Q: The target is a serine protease from Chloroflexota: MSALVEQLNEDLSEVVARARVGLVQIHNGHRGAGAGAVWHPDGLIVTNAHVVQRRRPQVVLADGRTVSARLLAADPDHDLAALEVDATGLPAVTLGASRRLRPGQWVVAVGHPWGIAGAATVGVVIGLGADLPGFPAGRGEMLALSLHLRPGHSGGVVVDESGQVVGINTMMAGPDVGLAIPVEVAKRFIKDALGTP

The starting minibinder is: SNKGLFKKLRRVYRNFFDPKATPRENAERIGKAMAKVLQGSTPKEEEIRKELDFLGFDEEEIDELIEFYYEAKEELEEEN

This is the structural model for those sequences.
Amino acid sequence: MSALVEQLNEDLSEVVARARVGLVQIHNGHRGAGAGAVWHPDGLIVTNAHVVQRRRPQVVLADGRTVSARLLAADPDHDLAALEVDATGLPAVTLGASRRLRPGQWVVAVGHPWGIAGAATVGVVIGLGADLPGFPAGRGEMLALSLHLRPGHSGGVVVDESGQVVGINTMMAGPDVGLAIPVEVAKRFIKDALGTP
Amino acid sequence: SNKGLFKKLRRVYRNFFDPKATPRENAERIGKAMAKVLQGSTPKEEEIRKELDFLGFDEEEIDELIEFYYEAKEELEEEN
């Protein structure tokens, strides 16, 4: 059971390893942690608004350095925040597209649950769109996933089979149903944040 | 790789984006400013596109920005 299963394990492990490279941990003093994604090598980081509880949270980079970040922008309605750190040459995520995802397609969510760096959960796409059945109306586009997000996955990424970011983990909508902010929504948030004087 | 390209493009976008202008008017304003700011560095188109993607522009916006950038770049080269 053998060559096919071995190849699948290797491919999924490689996807997780690639996703972990752009992953950071976000600390609000000693009270809680979440994950974030290095959006750009020049120190731009994306996470959830609810993960950021201070204007200058601490960020643990993949290489183990702890740096102070400043809050550039927050959008509580979409649960997004942008941070900036004074570091360059950071390994950044690779952006993908959520519009082409199909129900049943494999995805991987990574974050820092229980302090385990880059801990992964695997599942499939349920759907993409506004007002999905069983989910709160009026939240805009959401990516619904058949997987279990744990505390600490918040602010981390959902990647496709190529390791490209398709969403930002946010919350559970029920047992084994996770929600992510589509990467296109995160891109619009970044564009608005960086274009506002 | 063109170090500092993201920072330059981010600054151009912040300084020249007008939320009251149409998307095409903004593409023209920003594209022209890109041509002036990037004079002398000559980044490859694929590098510019990648950084604009990180700034949150979609493919159609990037295409339009790139068109105005090269149009303005050509005009500046003719003047010098």

A: Every structure and effect on binding described here comes from computation, not experiment.

Q: How do the binder substitutions Arg14Lys and Phe54Lys together alter recognition of the target?

A: Predicted recognition improves, so this candidate becomes the current lead. Like the phenylalanine, Lys54 lies against target Trp39, His40 and Leu95, but it adds hydrogen bonds to the backbone of Trp39 and Val93. In helix 1, position 14 goes from grazing target Leu194, Gly195 and Thr196 to resting on Pro197. The new bonds may help, though neither substitution can be credited alone.

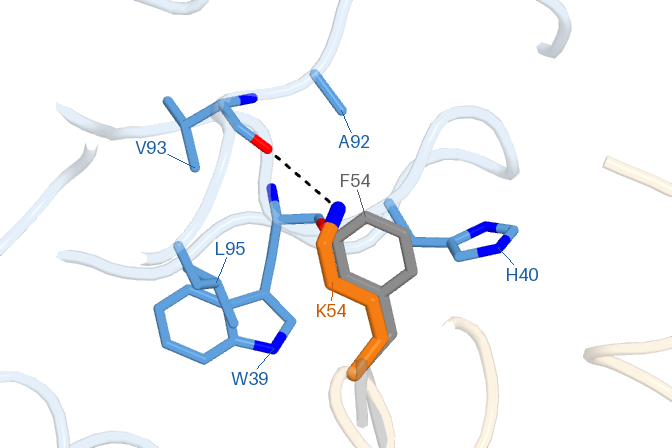
Phe54Lys beside target Trp39, His40, Val93 and Leu95, with the old side chain gray, the new one orange and target residues blue. Dashes in these pictures mark polar contacts in a single prediction; only those that persist from model to model count as bonds in the text.

Q: What is the verdict on Glu51Leu: tighter, looser or the same?

A: Much looser, the prediction says. Glu51, in helix 3, hydrogen-bonds to target His40. Leucine cannot, and only brushes that residue, while binder Lys54 also loses its packing there. The polar bond probably steadies this patch.

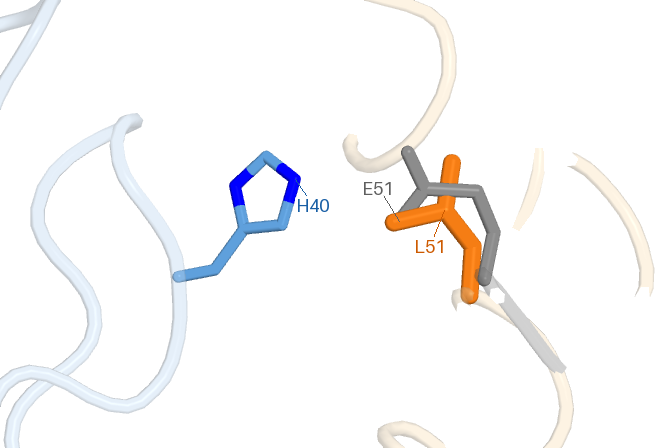
Glu51Leu beside target His40.

Q: Does the Leu55Glu candidate bind more tightly than the current lead?

A: No, predicted binding is far weaker. Leu55 makes a backbone hydrogen bond to target Lys191, and with glutamate the binder has no reliable placement. The side chain sits near target Ile190 and Leu194, a greasy spot that probably disfavors charge.

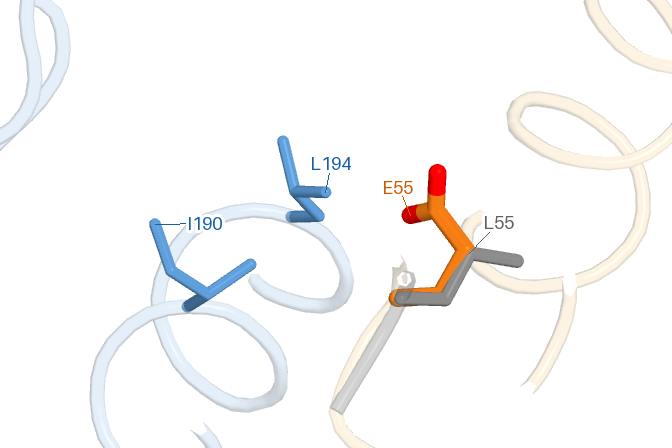
Leu55Glu overlaid on the earlier pose, near target Ile190 and Leu194.

Q: What does Asp53Glu do to recognition?

A: Predicted recognition is essentially unchanged, and Asp53 stays. Both acids form a salt bridge with target Lys187. The longer glutamate adds packing against that lysine and target Leu95, without evident benefit.

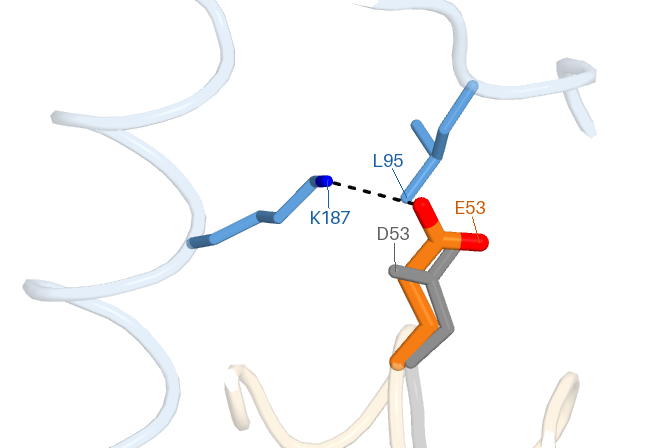
Asp53Glu beside target Leu95 and Lys187.

Q: Tighter, looser or the same with Glu51Gln and Gly56Arg?

A: Far looser in the prediction, with no trustworthy binding position. Glutamine removes the charge from the partner of target His40. Arginine puts bulk and positive charge in a loop where glycine skims target Lys187 and Lys191. Either could be responsible.

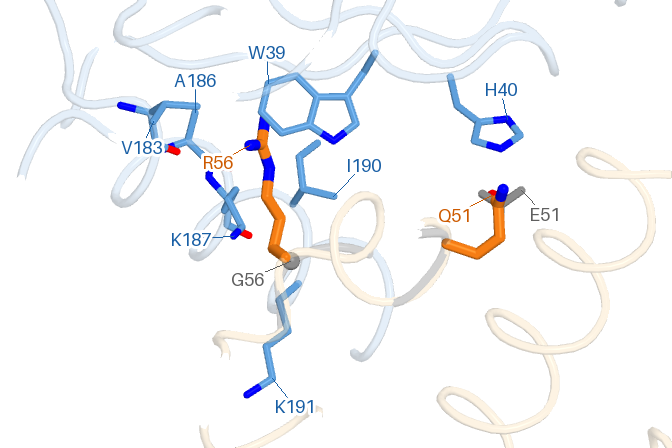
Gly56Arg and Glu51Gln overlaid on the earlier pose, near target His40, Lys187 and Lys191.

Q: Does Leu55Trp bind more tightly than the current lead?

A: No, it is predicted to bind much more weakly. The complex becomes uncertain, including the backbone bond to target Lys191. Tryptophan is hydrophobic but bulky, so alongside the glutamate result it suggests that this site needs both nonpolar character and modest size.

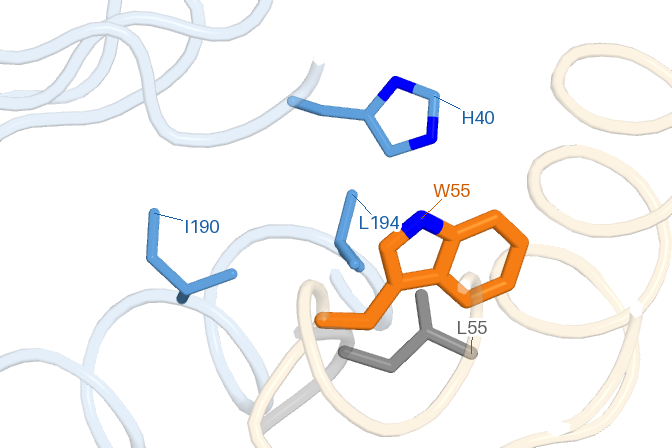
Leu55Trp near target His40, Ile190 and Leu194.

Q: How does recognition respond to Asp53Ile with Gly56Asp?

A: It worsens sharply in the model, which finds no dependable arrangement. Isoleucine cannot keep the salt bridge to target Lys187, and aspartate may crowd or stiffen the glycine loop. Their effects cannot be separated.

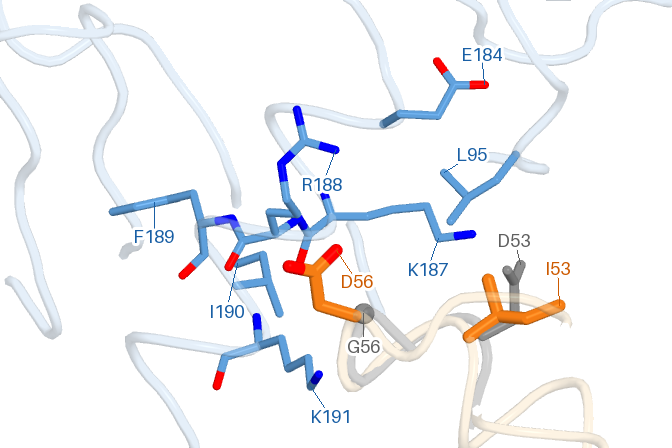
Gly56Asp and Asp53Ile overlaid on the earlier pose, near target Leu95, Lys187 and Lys191.

Q: What is the verdict on Glu59Asp?

A: About the same predicted binding, so Glu59 stays. This helix 4 residue only grazes target Arg100, and the shorter aspartate has no consistent target contact. That glancing touch seems to matter little.

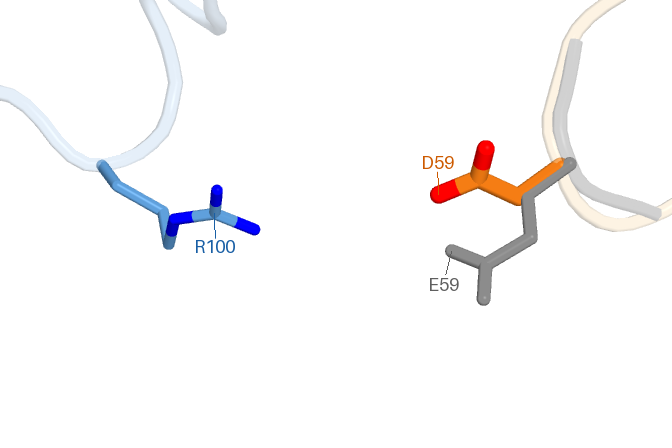
Glu59Asp and target Arg100.

Q: Is binding tighter with Arg10Phe and Lys14Ala?

A: No, it is computed to be far weaker, and the binder's placement is unreliable. Arg10 forms a salt bridge with target Glu84 and lies against Leu194, while Lys14 meets target Pro197. Phenylalanine cannot pair charges and alanine has little reach, so both could contribute.

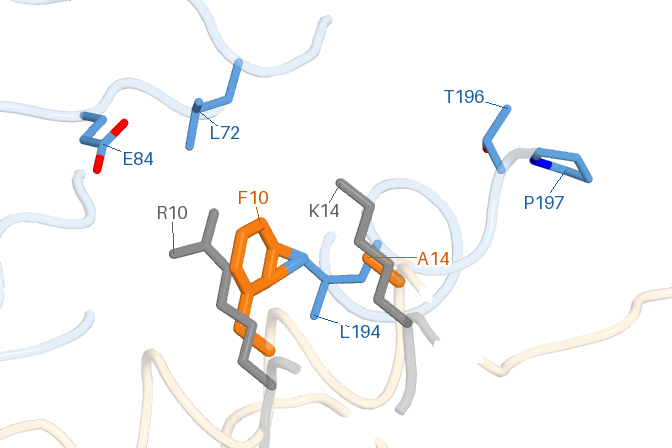
Arg10Phe and Lys14Ala near target Glu84, Leu194 and Pro197.

Q: How do Tyr13Lys and Gly56Thr alter recognition?

A: Predicted recognition is much worse, with no convincing docked structure. Tyr13 lies across target Lys191, Leu194 and Gly195 and hydrogen-bonds to the Lys191 backbone. Lysine replaces that ring with a flexible charged chain, while threonine adds a branch to the glycine loop. Neither can be singled out.

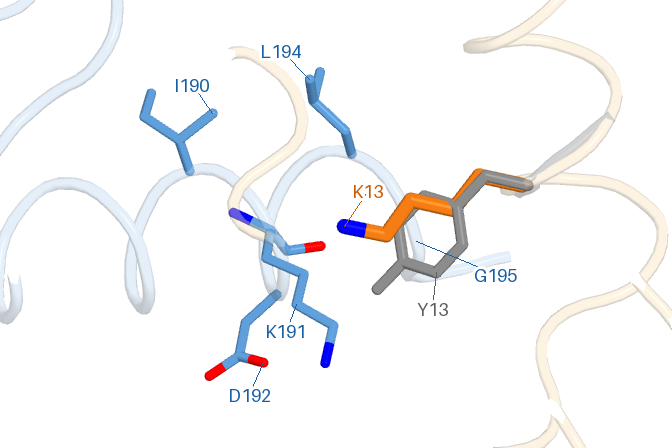
Tyr13Lys overlaid on the earlier pose, near target Lys191, Leu194 and Gly195.

Q: Tighter, looser or the same for Tyr13His?

A: Tighter by prediction, making this the current lead. Histidine keeps the tyrosine's packing and its bond to the target Lys191 backbone, and adds another to the Gly195 backbone. Binder Phe17 also settles against Gly195. A smaller ring with two nitrogens appears to suit the end of this target helix.

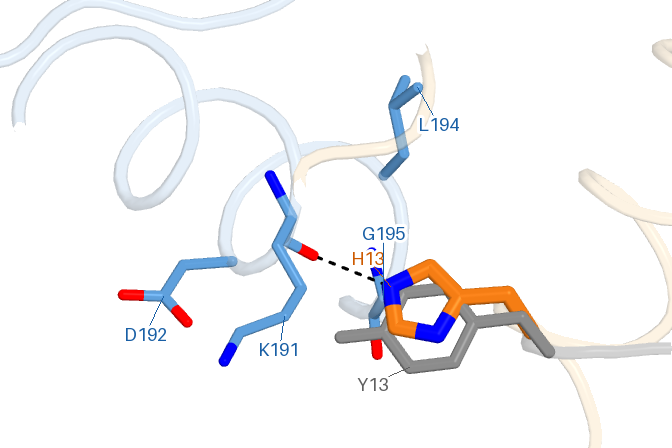
Tyr13His beside target Lys191, Leu194 and Gly195.

Q: Does Asp53Val bind more tightly than the current lead?

A: No, predicted binding is weaker. Valine gives up the salt bridge to target Lys187 and makes only faint contact with it and Leu95. Since glutamate is tolerated here, negative charge looks more important than exact length.

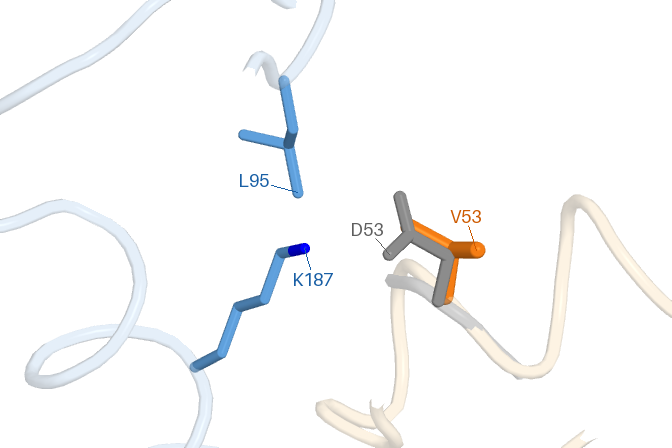
Asp53Val beside target Leu95 and Lys187.

Q: What happens to recognition with Arg10Gln?

A: It is predicted to worsen greatly. Glutamine still lies against target Leu194 but loses the salt bridge to Glu84. Binder His13 also loses both backbone bonds and its Leu194 contact. New contacts, from binder Lys14 to target Gly195 and Thr196 and from binder Glu61 to target Arg188, do not compensate. Arg10 probably holds helix 1 in position.

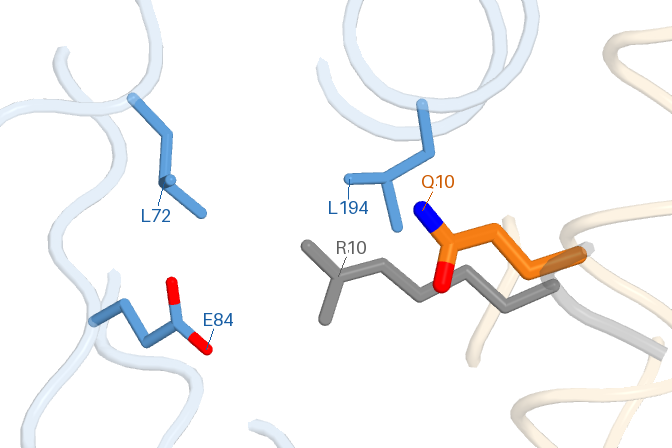
Arg10Gln near target Leu72, Glu84 and Leu194.

Q: What is the verdict on Lys14His?

A: Much the same in the prediction, so Lys14 stays. Both side chains rest against target Pro197, suggesting that this contact does not need lysine specifically.

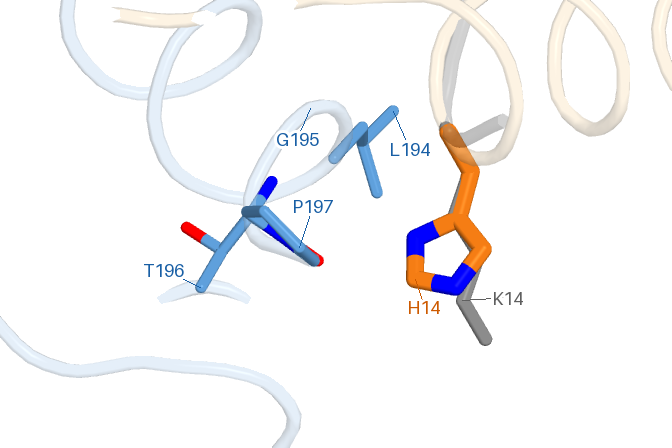
Lys14His near target Leu194, Gly195, Thr196 and Pro197.

Q: Is the Lys14Glu candidate a tighter binder?

A: No, modelled binding is far weaker. Glutamate still meets target Pro197, though binder Phe17 loses its contact with target Gly195. Negative charge may be unwelcome here, but the contacts do not fully explain so large a drop.

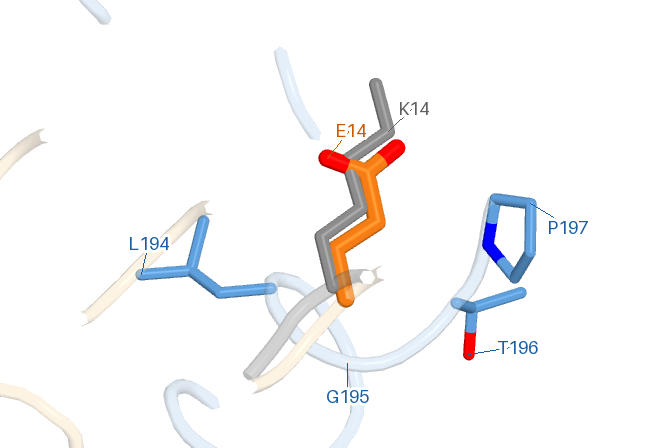
Lys14Glu near target Leu194, Gly195, Thr196 and Pro197.

Q: How does His13Arg change recognition?

A: Predicted recognition falls steeply. Arginine keeps the packing and backbone bond at target Gly195 but loses the contacts with Lys191 and Leu194. Binder Phe17 and Lys54 also lose their packing against target Gly195 and His40, respectively. A ring seems to fit position 13 better than a long, positive chain.

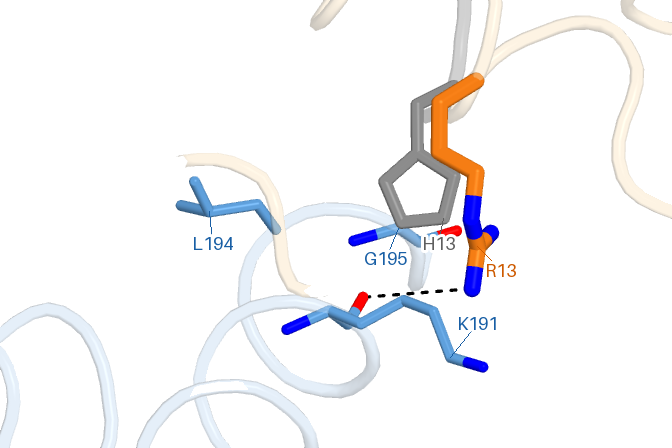
His13Arg near target Lys191, Leu194 and Gly195.

Q: Tighter, looser or the same with Phe17Tyr?

A: Tighter in the model, and it becomes the current lead. This loop residue keeps its contact with target Gly195, now also lies against Lys191, and hydrogen-bonds to Asp192, plausibly through the added hydroxyl. Binder Phe57 gains a backbone hydrogen bond to target Lys187, while binder Lys14 leaves Pro197.

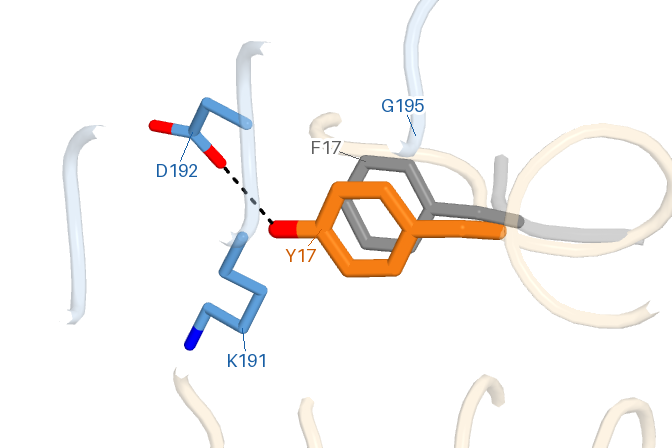
Phe17Tyr beside target Lys191, Asp192 and Gly195.

Q: Does Lys54Arg bind more tightly than the current lead?

A: No, predicted binding is essentially unchanged, and Lys54 stays. Arginine keeps the hydrogen bonds to target Trp39 and Val93 but no longer packs against Trp39. Binder Lys14 regains target Pro197, and binder Phe57 loses its bond to target Lys187. Either long, basic side chain appears able to reach the backbone here.

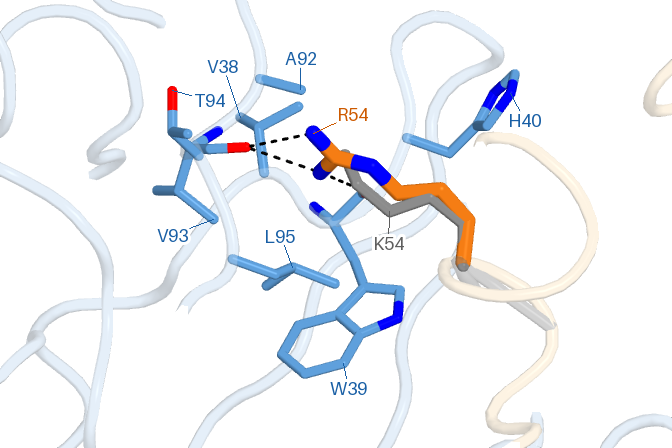
Lys54Arg beside target Trp39, His40, Val93 and Leu95.

Q: Which design is best overall?

A: The one carrying Tyr13His, Arg14Lys, Phe17Tyr and Phe54Lys. Its predicted binding is far better than the starting design's, and its interface is modelled with confidence.

Its sequence is: SNKGLFKKLRRVHKNFYDPKATPRENAERIGKAMAKVLQGSTPKEEEIRKELDKLGFDEEEIDELIEFYYEAKEELEEEN

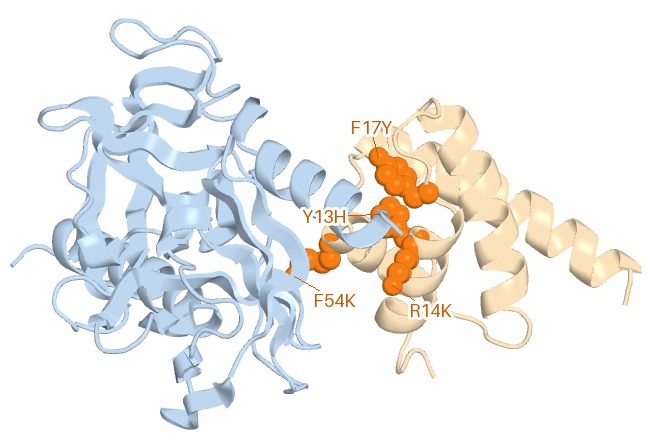
The final complex, with the target pale blue, the binder pale orange and side chains that differ from the start as orange spheres.

Q: What does this target want from a binder?

A: Around the target's last helix, the predictions favor binder Arg10 to pair with target Glu84, a compact polar ring at 13 to bond with the backbone of target Lys191 and Gly195, and tyrosine at 17 to reach target Asp192.

From binder helix 3, they favor Glu51 for target His40, an acid at 53 for target Lys187, lysine or arginine at 54 for the backbone of target Trp39 and Val93, and leucine at 55. Binder Phe6 against target His40, and binder Phe57 and Glu61 against target Lys191, complete the interface, though none is varied here.

The predictions disfavor removing the charge at binder positions 10, 51 or 53, arginine at 13, glutamate at 14, and glutamate or tryptophan at 55. Gly56 is safest kept, although its replacements all come paired with another substitution, so its own role remains uncertain.